Engineer: A proline in a target loop sits against two antibody tyrosines. The target is a putative pterin-4-alpha-carbinolamine dehydratase from Rhodospirillales.

Target: MAKLDTSTIEAALADLPGWTLAEDGLSIARSYKFRDFNAAFGFMGRVALMAEKMDHHPEWFNVYNKVDVTLTTHSDGGVTQKDIDLARFIEAIKS

Starting Fv: VH: QVQLVQSGGGLVKPGGSLRLSCAASGFNINKFRTSWIRQAPGKGLEWVSDIQGSEGKTEYADFVKGRLTISRDNVKNSMYLHMNSLRVEDTAVYYCARQNSPFDVWGQGTLVTVSA VL: EIVMTQSPGTLSLSPGETATLSCRASQMINDDYVAWYQQRRGQAPRLLIYGGDIHSTDTPDRFRGSGSGTDFILTISRLEPEDFAVYYCQYYKKSSFTFGQGTKLEIK

In silico complex, binder last:
């Protein structure tokens, strides 16, 4: 899996309206806010199951009802199709 | 800190030319789409043109066609709007803005006045 | 092409009140592509809300985006003096960068 070029990342992010590119261009991120910790942790659980199935895992931070998600592919030093695919899955399950 | 700093505006006669500059700091301008957006006195925001991060493909609003040209200098980390054949109706404050999803970083604005 | 129409054109309120600013799309749209900007007198616009309800950096909690279908709302609770400004909504999906015409929020 190879690091995507800027134009490919831009096109993908156009369909991921809550997601942004890091200043260095090497990761994408979105913040989520839920009603309570139960909802936030449930969301993380659903994401974790898919991340394990994909063998591709997020960097994330949770405090109470907030989850900050960052996606990058460390072995390729940037954003790959795996990051885009996981972001699309996350958007499909948020609720 | 992430910012866009503009320069290059002024007063010009109809038919005249100007070049507007937009310098980025805190990020590489070749990683993001960057736009020019203008605001005529007392009016709303109007998209003018943008330039794609990596390959530098450009797009223009229909009203601009042939008169305004966007360019980018990756070494200077800057974007430009080359304005030619200016008309009175081009009088506006011109903003540059970075697109990161919507427009998350804006320059301070540069006034262009086209008057006889 | 999608047109965003804001109402009212001008809203006159006092500090401490709650402002409700409306933005209507010409057809049904995905609210994840709605953004709101604030423009104070003599300043550049500033992103407040994107992705429908995500706060941009430094956006106070008293600002809230909501709505769906064709009707979108910016709510500003407990108005502060610095909130009296012009507000723009935007639909920002792909090849469409459509700004509303603005709502001026002025002090009564």
């Amino acid at each position: 899996m190879a690091k995507l070029d800027t134009s490919t990342i831009e096109a993908a992010l156009a369909d991921l309206p809550g997601w942004t590119l890091a200043e260095d261009g090497l990761s994408i991120a979105r913040s989520y806010k839920f009603r309570d910790f139960n909802a936030a942790f449930g969301f993380m659980g659903r994401v974790a199951l898919m991340a394990e199935k994909m063998d591709h895992h997020p960097e994330w931070f949770n405090v109470y009802n907030k989850v900050d998600v960052t996606l990058t592919t460390h072995s390729d030093g940037g954003v790959t199709q795996k990051d885009i695919d996981l972001a699309r899955f996350i958007e499909a399950i948020k609720s | 800190q992430v910012q866009l700093v503009q320069s290059g505006g002024g007063l010009v006669k109809p038919g005249g030319s100007l070049r507007l500059s937009c310098a980025a700091s805190g990020f590489n301008i070749n990683k993001f789409r960057t736009s020019w957006i203008r605001q005529a006195p007392g009016k709303g925001l109007e998209w003018v043109s943008d330039i794609q991060g990596s390959e530098g493909k450009t797009e223009y609003a229909d009203f601009v066609k042939g008169r305004l040209t966007i360019s980018r200098d990756n070494v200077k980390n800057s974007m430009y709007l080359h304005m030619n054949s200016l008309r009175v109706e081009d009088t506006a404050v011109y903003y540059c803005a970075r697109q990161n999803s919507p427009f998350d970083v804006w320059g301070q604005g540069t006034l262009v006045t086209v008057s006889a | 092409e999608i047109v965003m129409t804001q109402s009212p054109g001008t809203l006159s309120l006092s500090p401490g009140e709650t402002a409700t600013l409306s933005c209507r799309a010409s057809q049904m749209i995905n609210d994840d592509y709605v953004a709101w900007y604030q423009q104070r007198r003599g300043q550049a616009p500033r992103l407040l809300i994107y992705g429908g309800d995500i706060h941009s950096t430094d956006t106070p909690d008293r600002f809230r985006g909501s709505g769906s279908g064709t009707d979108f709302i910016l709510t500003i609770s407990r108005l502060e003096p610095e909130d009296f400004a012009v507000y723009y909504c935007q639909y920002y999906k792909k090849s469409s960068f459509t700004f509303g015409q603005g709502t001026k929020l002025e002090i009564k």

Analyst: That is Pro17, numbering each chain sequentially. All interfaces here are computer models, and the binding effects are predicted from them, not measured.

Engineer: Take heavy-chain G26N and R33E with light-chain Y92D. Gly26 grazes target Glu23, Arg33 salt-bridges target Glu10, and Tyr92 rests on Pro17, hydrogen-bonding its backbone. Is binding tightened or loosened?

Analyst: Greatly loosened, by prediction, with no reliable pose. Placing an acid opposite Glu10 and removing the tyrosine ring could both hurt.

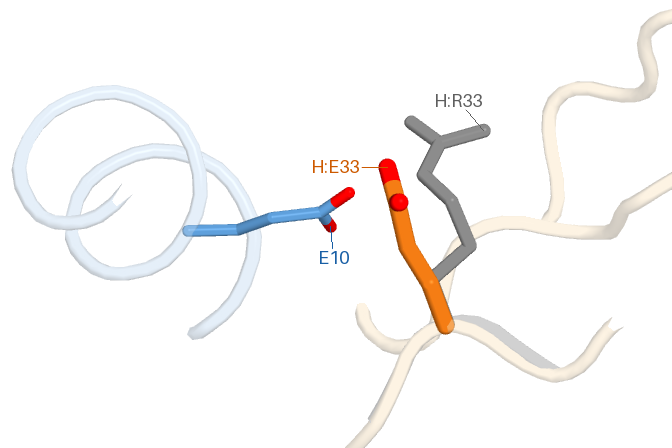
Heavy-chain R33E overlaid on the earlier pose near target Glu10, with the old side chain gray, the new orange and the target blue. In every panel, a dashed line is a polar contact in that particular model; only those that persist from model to model count as bonds in the text.

Engineer: Heavy-chain Lys31 brushes target Thr6, Leu21 and Asp24. Should we expect K31Y to improve the binder?

Analyst: Yes, improvement is expected, and this becomes the working design. Tyr31 lies against target Thr6, Asp24 and Gly25, probably offering more surface than flexible lysine. Heavy-chain Ser54 also trades packing for hydrogen bonds.

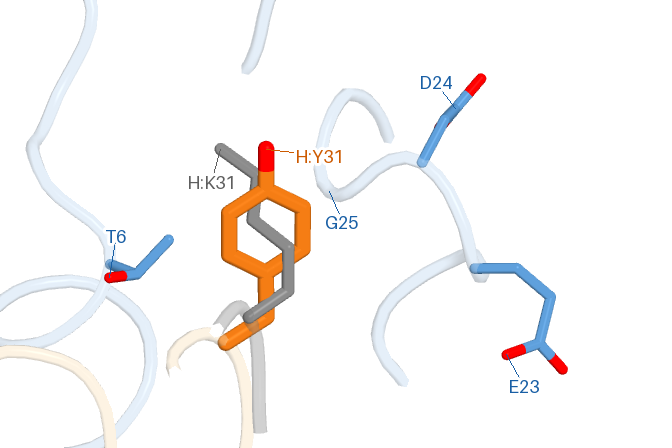
Heavy-chain K31Y beside target Thr6, Asp24 and Gly25.

Engineer: Classify heavy-chain F32P with light-chain Y33I. Phe32 contacts target Leu21, while Tyr33 covers Pro17 and hydrogen-bonds target Ala14's backbone.

Analyst: Predicted binding is sharply decreased, and placement becomes uncertain. Losing both rings and the hydroxyl probably strips support from the target loop.

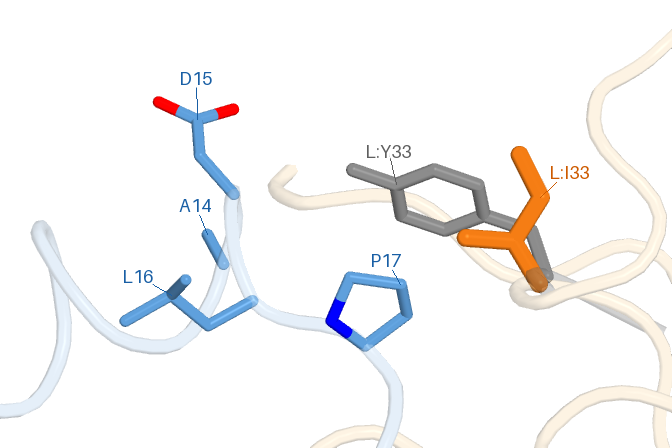
Light-chain Y33I overlaid on the earlier pose near target Ala14 and Pro17.

Engineer: Heavy-chain Phe27 and Asn30 just reach target Glu23 and Thr6, respectively. What do F27Y and N30W do?

Analyst: They weaken modelled binding. Tyr27 settles against Glu23, Trp30 remains peripheral, and light-chain Ile54 loses target Gly18. These contacts don't clearly explain the decline.

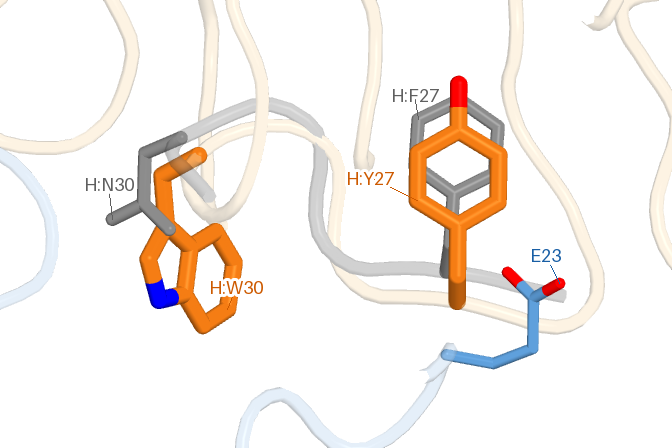
Heavy-chain F27Y and N30W with target Glu23.

Engineer: This step combines heavy-chain G53P and S54D with light-chain S96D. Gly53's backbone hydrogen-bonds target Glu10, Ser54 bonds to target Thr6 and Ser7, and Ser96 has no lasting contact. Enhancing, neutral or detrimental?

Analyst: Neutral for predicted affinity, so the working design stays. Pro53 meets Thr6 and Glu10, while Asp54 hydrogen-bonds the Thr6 and Ser7 backbones. Repulsion from target Asp5 may offset those gains. Asp96 stays unengaged.

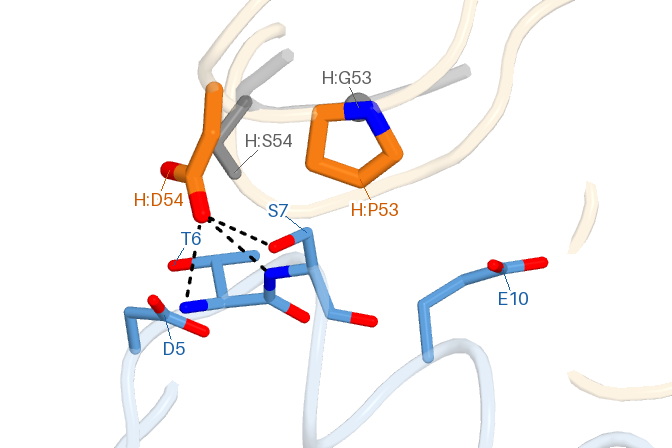
Heavy-chain S54D and G53P beside target Asp5, Thr6, Ser7 and Glu10.

Engineer: Now combine heavy-chain G53P and S54D with heavy-chain S101N. Ser101 currently skims target Pro17 through Thr20. Tightened or loosened?

Analyst: Tightened, by the look of the models, and all three carry forward. Asn101 touches Pro17 and hydrogen-bonds the target backbone at Leu13, Leu16, Pro17 and Trp19. Given the previous step, its longer amide, both donor and acceptor, is the likely source of improvement.

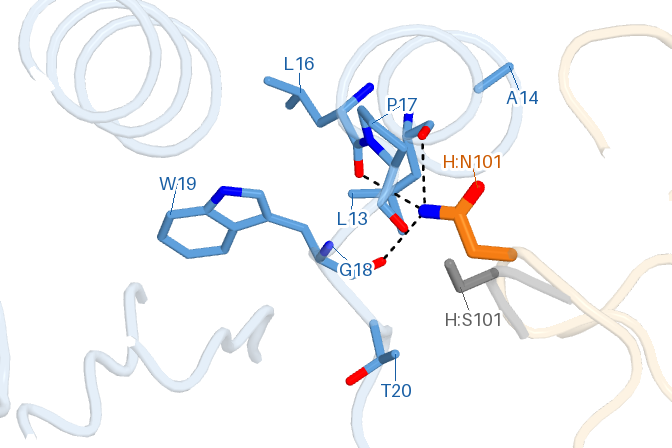
Heavy-chain S101N beside target Leu13, Leu16, Pro17 and Trp19.

Engineer: Should heavy-chain F27Y and D54E with light-chain G51E help? Phe27 grazes target Glu23, Asp54 holds the target's Thr6 and Ser7 backbones, and Gly51 lacks a regular partner.

Analyst: No, expect a steep decline. Glu54 loses those backbone bonds, perhaps being too long to cap the helix. Glu51 salt-bridges target Arg30 and Lys94 but approaches target Glu91, and heavy-chain Asn101 loses some loop contacts.

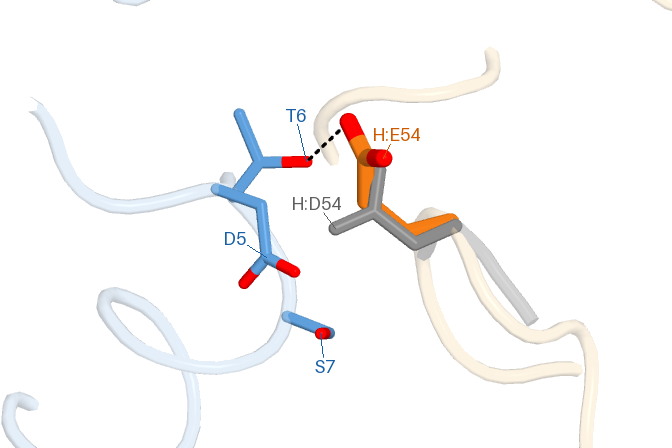
Heavy-chain D54E beside target Asp5, Thr6 and Ser7.

Engineer: Classify heavy-chain Y31F and F32N with light-chain Y50L. On the target, Tyr31 contacts Thr6, Asp24 and Gly25, Phe32 meets Leu21, and Tyr50 covers Gly18 and Thr20.

Analyst: Computed binding is greatly decreased, without a dependable pose. Lost aromatic packing at positions 32 and 50 is plausible, but no edit is isolated.

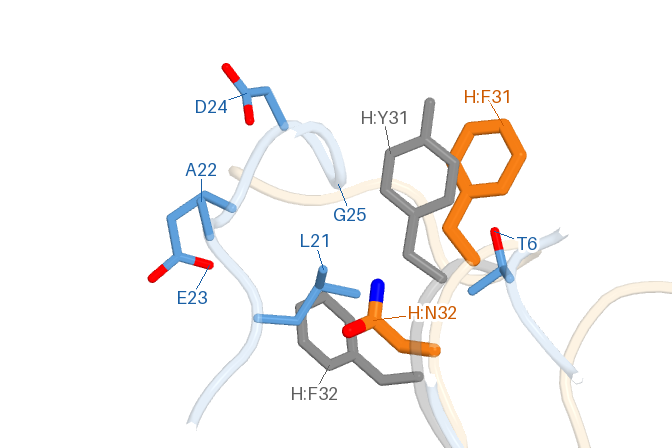
Heavy-chain Y31F and F32N overlaid on the earlier pose near target Thr6, Leu21 and Asp24.

Engineer: What do heavy-chain R33Q and light-chain Y33W do? The arginine pairs with target Glu10, and the tyrosine holds target Ala14 and Pro17.

Analyst: They severely weaken predicted binding, leaving no trustworthy arrangement. Glutamine lacks the charge, and tryptophan may fit poorly where tyrosine's hydroxyl sits.

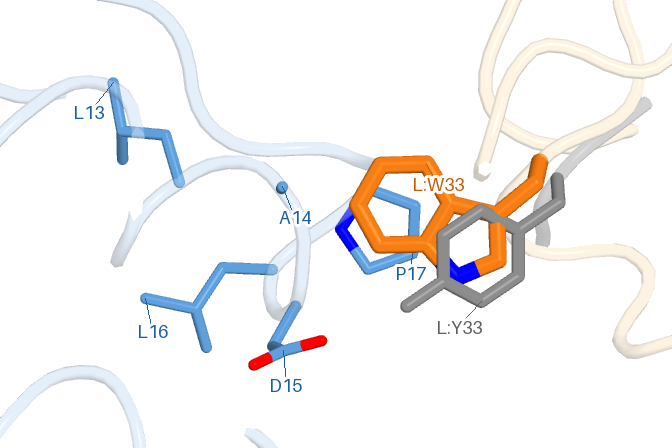
Light-chain Y33W overlaid on the earlier pose near target Ala14 and Pro17.

Engineer: Heavy-chain Pro53 rests against target Thr6, Ser7 and Glu10. Is P53N enhancing, neutral or detrimental?

Analyst: Neutral in the predictions, so proline stays. Asn53 hydrogen-bonds Thr6 but gives up Glu10, apparently an even trade.

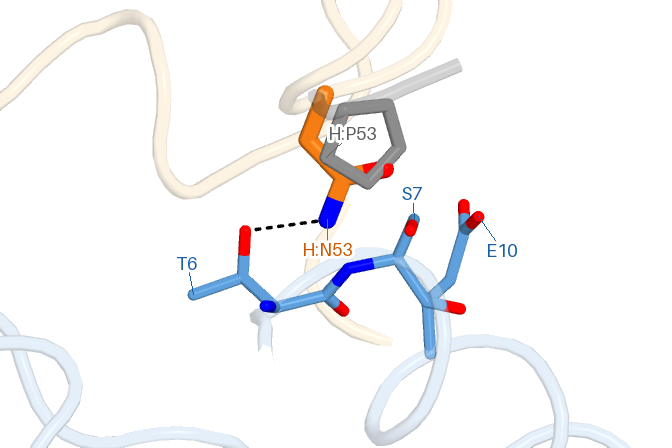
Heavy-chain P53N beside target Thr6, Ser7 and Glu10.

Engineer: Heavy-chain Tyr31 touches target Thr6, Asp24 and Gly25, while light-chain Asp31 has no persistent contact. Do Y31I and D31E tighten or loosen binding?

Analyst: They tighten it in the models, and both join the working design. Ile31 keeps Thr6 and Asp24, Glu31 stays unengaged, and heavy-chain Asn100 gains packing against target Leu21. The interface may settle better, though neither edit can be credited alone.

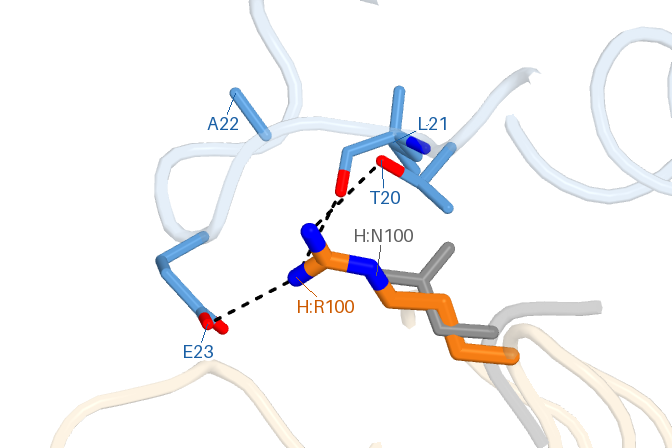
Heavy-chain N100R overlaid on the earlier pose near target Thr20 and Leu21.

Engineer: Heavy-chain Gly26 brushes target Glu23. How would you classify G26A?

Analyst: Predicted binding is essentially unchanged, so glycine stays. Ala26 makes no lasting contact, suggesting a peripheral position.

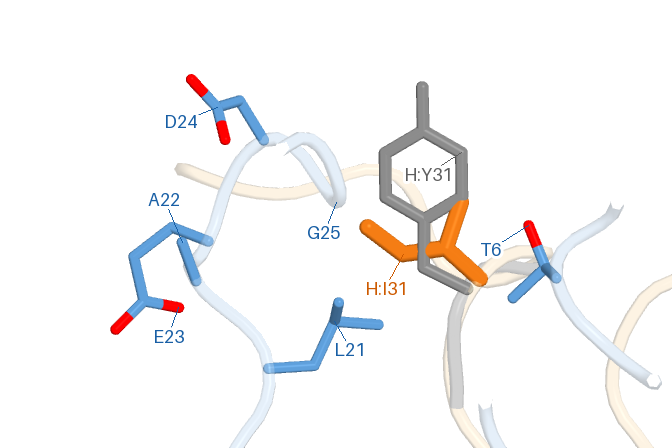
Heavy-chain Y31I beside target Thr6, Leu21 and Asp24.

Engineer: One step belongs just before Y31I and D31E, on the working design that still has heavy-chain Tyr31: heavy-chain N100R with light-chain Y92P. Asn100 contacts target Thr20 and hydrogen-bonds target Leu21's backbone, while Tyr92 holds Pro17. What do these do?

Analyst: They greatly weaken predicted binding, and no convincing pose emerges. Arginine may crowd the loop, while proline lacks tyrosine's aromatic ring and hydroxyl.

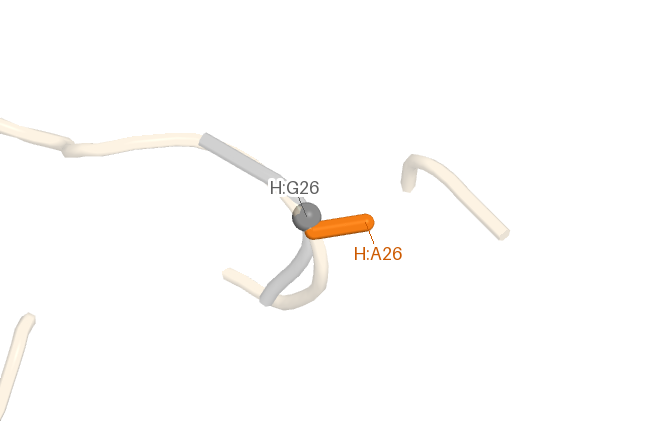
Heavy-chain G26A, with no target residue close enough to draw.

Engineer: Light-chain Tyr33 and Tyr92 flank Pro17, bonding to the target backbone at Ala14 and Pro17. Are Y33L and Y92R enhancing, neutral or detrimental?

Analyst: Strongly detrimental to predicted affinity. Leu33 still touches Pro17, but Arg92 instead salt-bridges target Glu10, which apparently cannot repay the lost backbone bonds and packing.

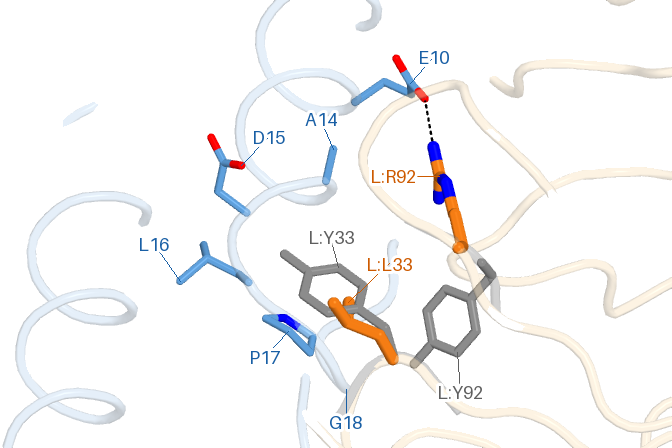
Light-chain Y33L and Y92R beside target Glu10, Ala14 and Pro17.

Engineer: With light-chain Y33L alone, replacing that partner of Ala14 and Pro17, is binding tightened or loosened?

Analyst: Loosened, by prediction, though less severely. Leucine keeps Pro17 but loses the Ala14 bond, suggesting that the hydroxyl matters and that Y92R adds its own harm in the pair.

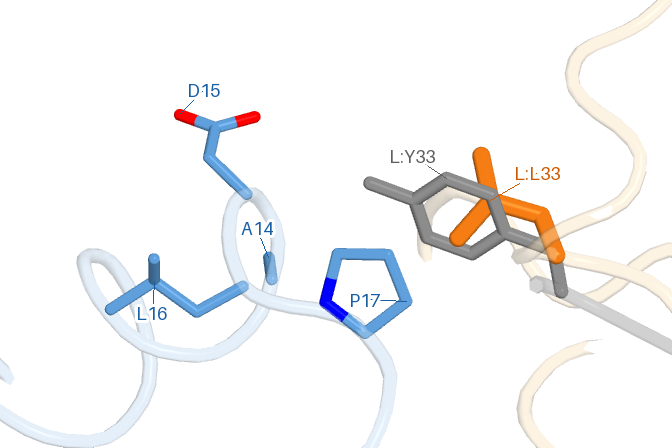
Light-chain Y33L beside target Ala14 and Pro17.

Engineer: Which design comes out best?

Analyst: The one carrying heavy-chain K31I, G53P, S54D and S101N with light-chain D31E. It is predicted to bind far better than the start, with a confidently modelled interface.

Final design: VH: QVQLVQSGGGLVKPGGSLRLSCAASGFNINIFRTSWIRQAPGKGLEWVSDIQPDEGKTEYADFVKGRLTISRDNVKNSMYLHMNSLRVEDTAVYYCARQNNPFDVWGQGTLVTVSA VL: EIVMTQSPGTLSLSPGETATLSCRASQMINEDYVAWYQQRRGQAPRLLIYGGDIHSTDTPDRFRGSGSGTDFILTISRLEPEDFAVYYCQYYKKSSFTFGQGTKLEIK

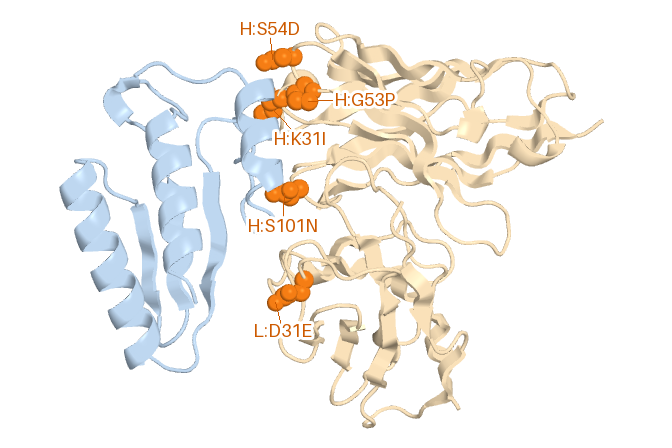
The final complex, target pale blue and binder pale orange, with changed side chains as orange spheres.

Engineer: What does this target want from a binder?

Analyst: The predictions favor light-chain Tyr33 and Tyr92 around target Pro17, and compact polar side chains that bond to target backbone: heavy-chain Asp54, Asn100 and Asn101. Heavy-chain position 31 suits a packing residue such as isoleucine or tyrosine, while 53 accepts proline or asparagine.

They also favor keeping heavy-chain Arg33 opposite target Glu10, plus the rings of heavy-chain Phe32 and light-chain Tyr50, and they disfavor lengthening Asp54 or Asn100, although that evidence comes from combined edits. The clearest thing to avoid is trading light-chain Tyr33 for a side chain that only packs.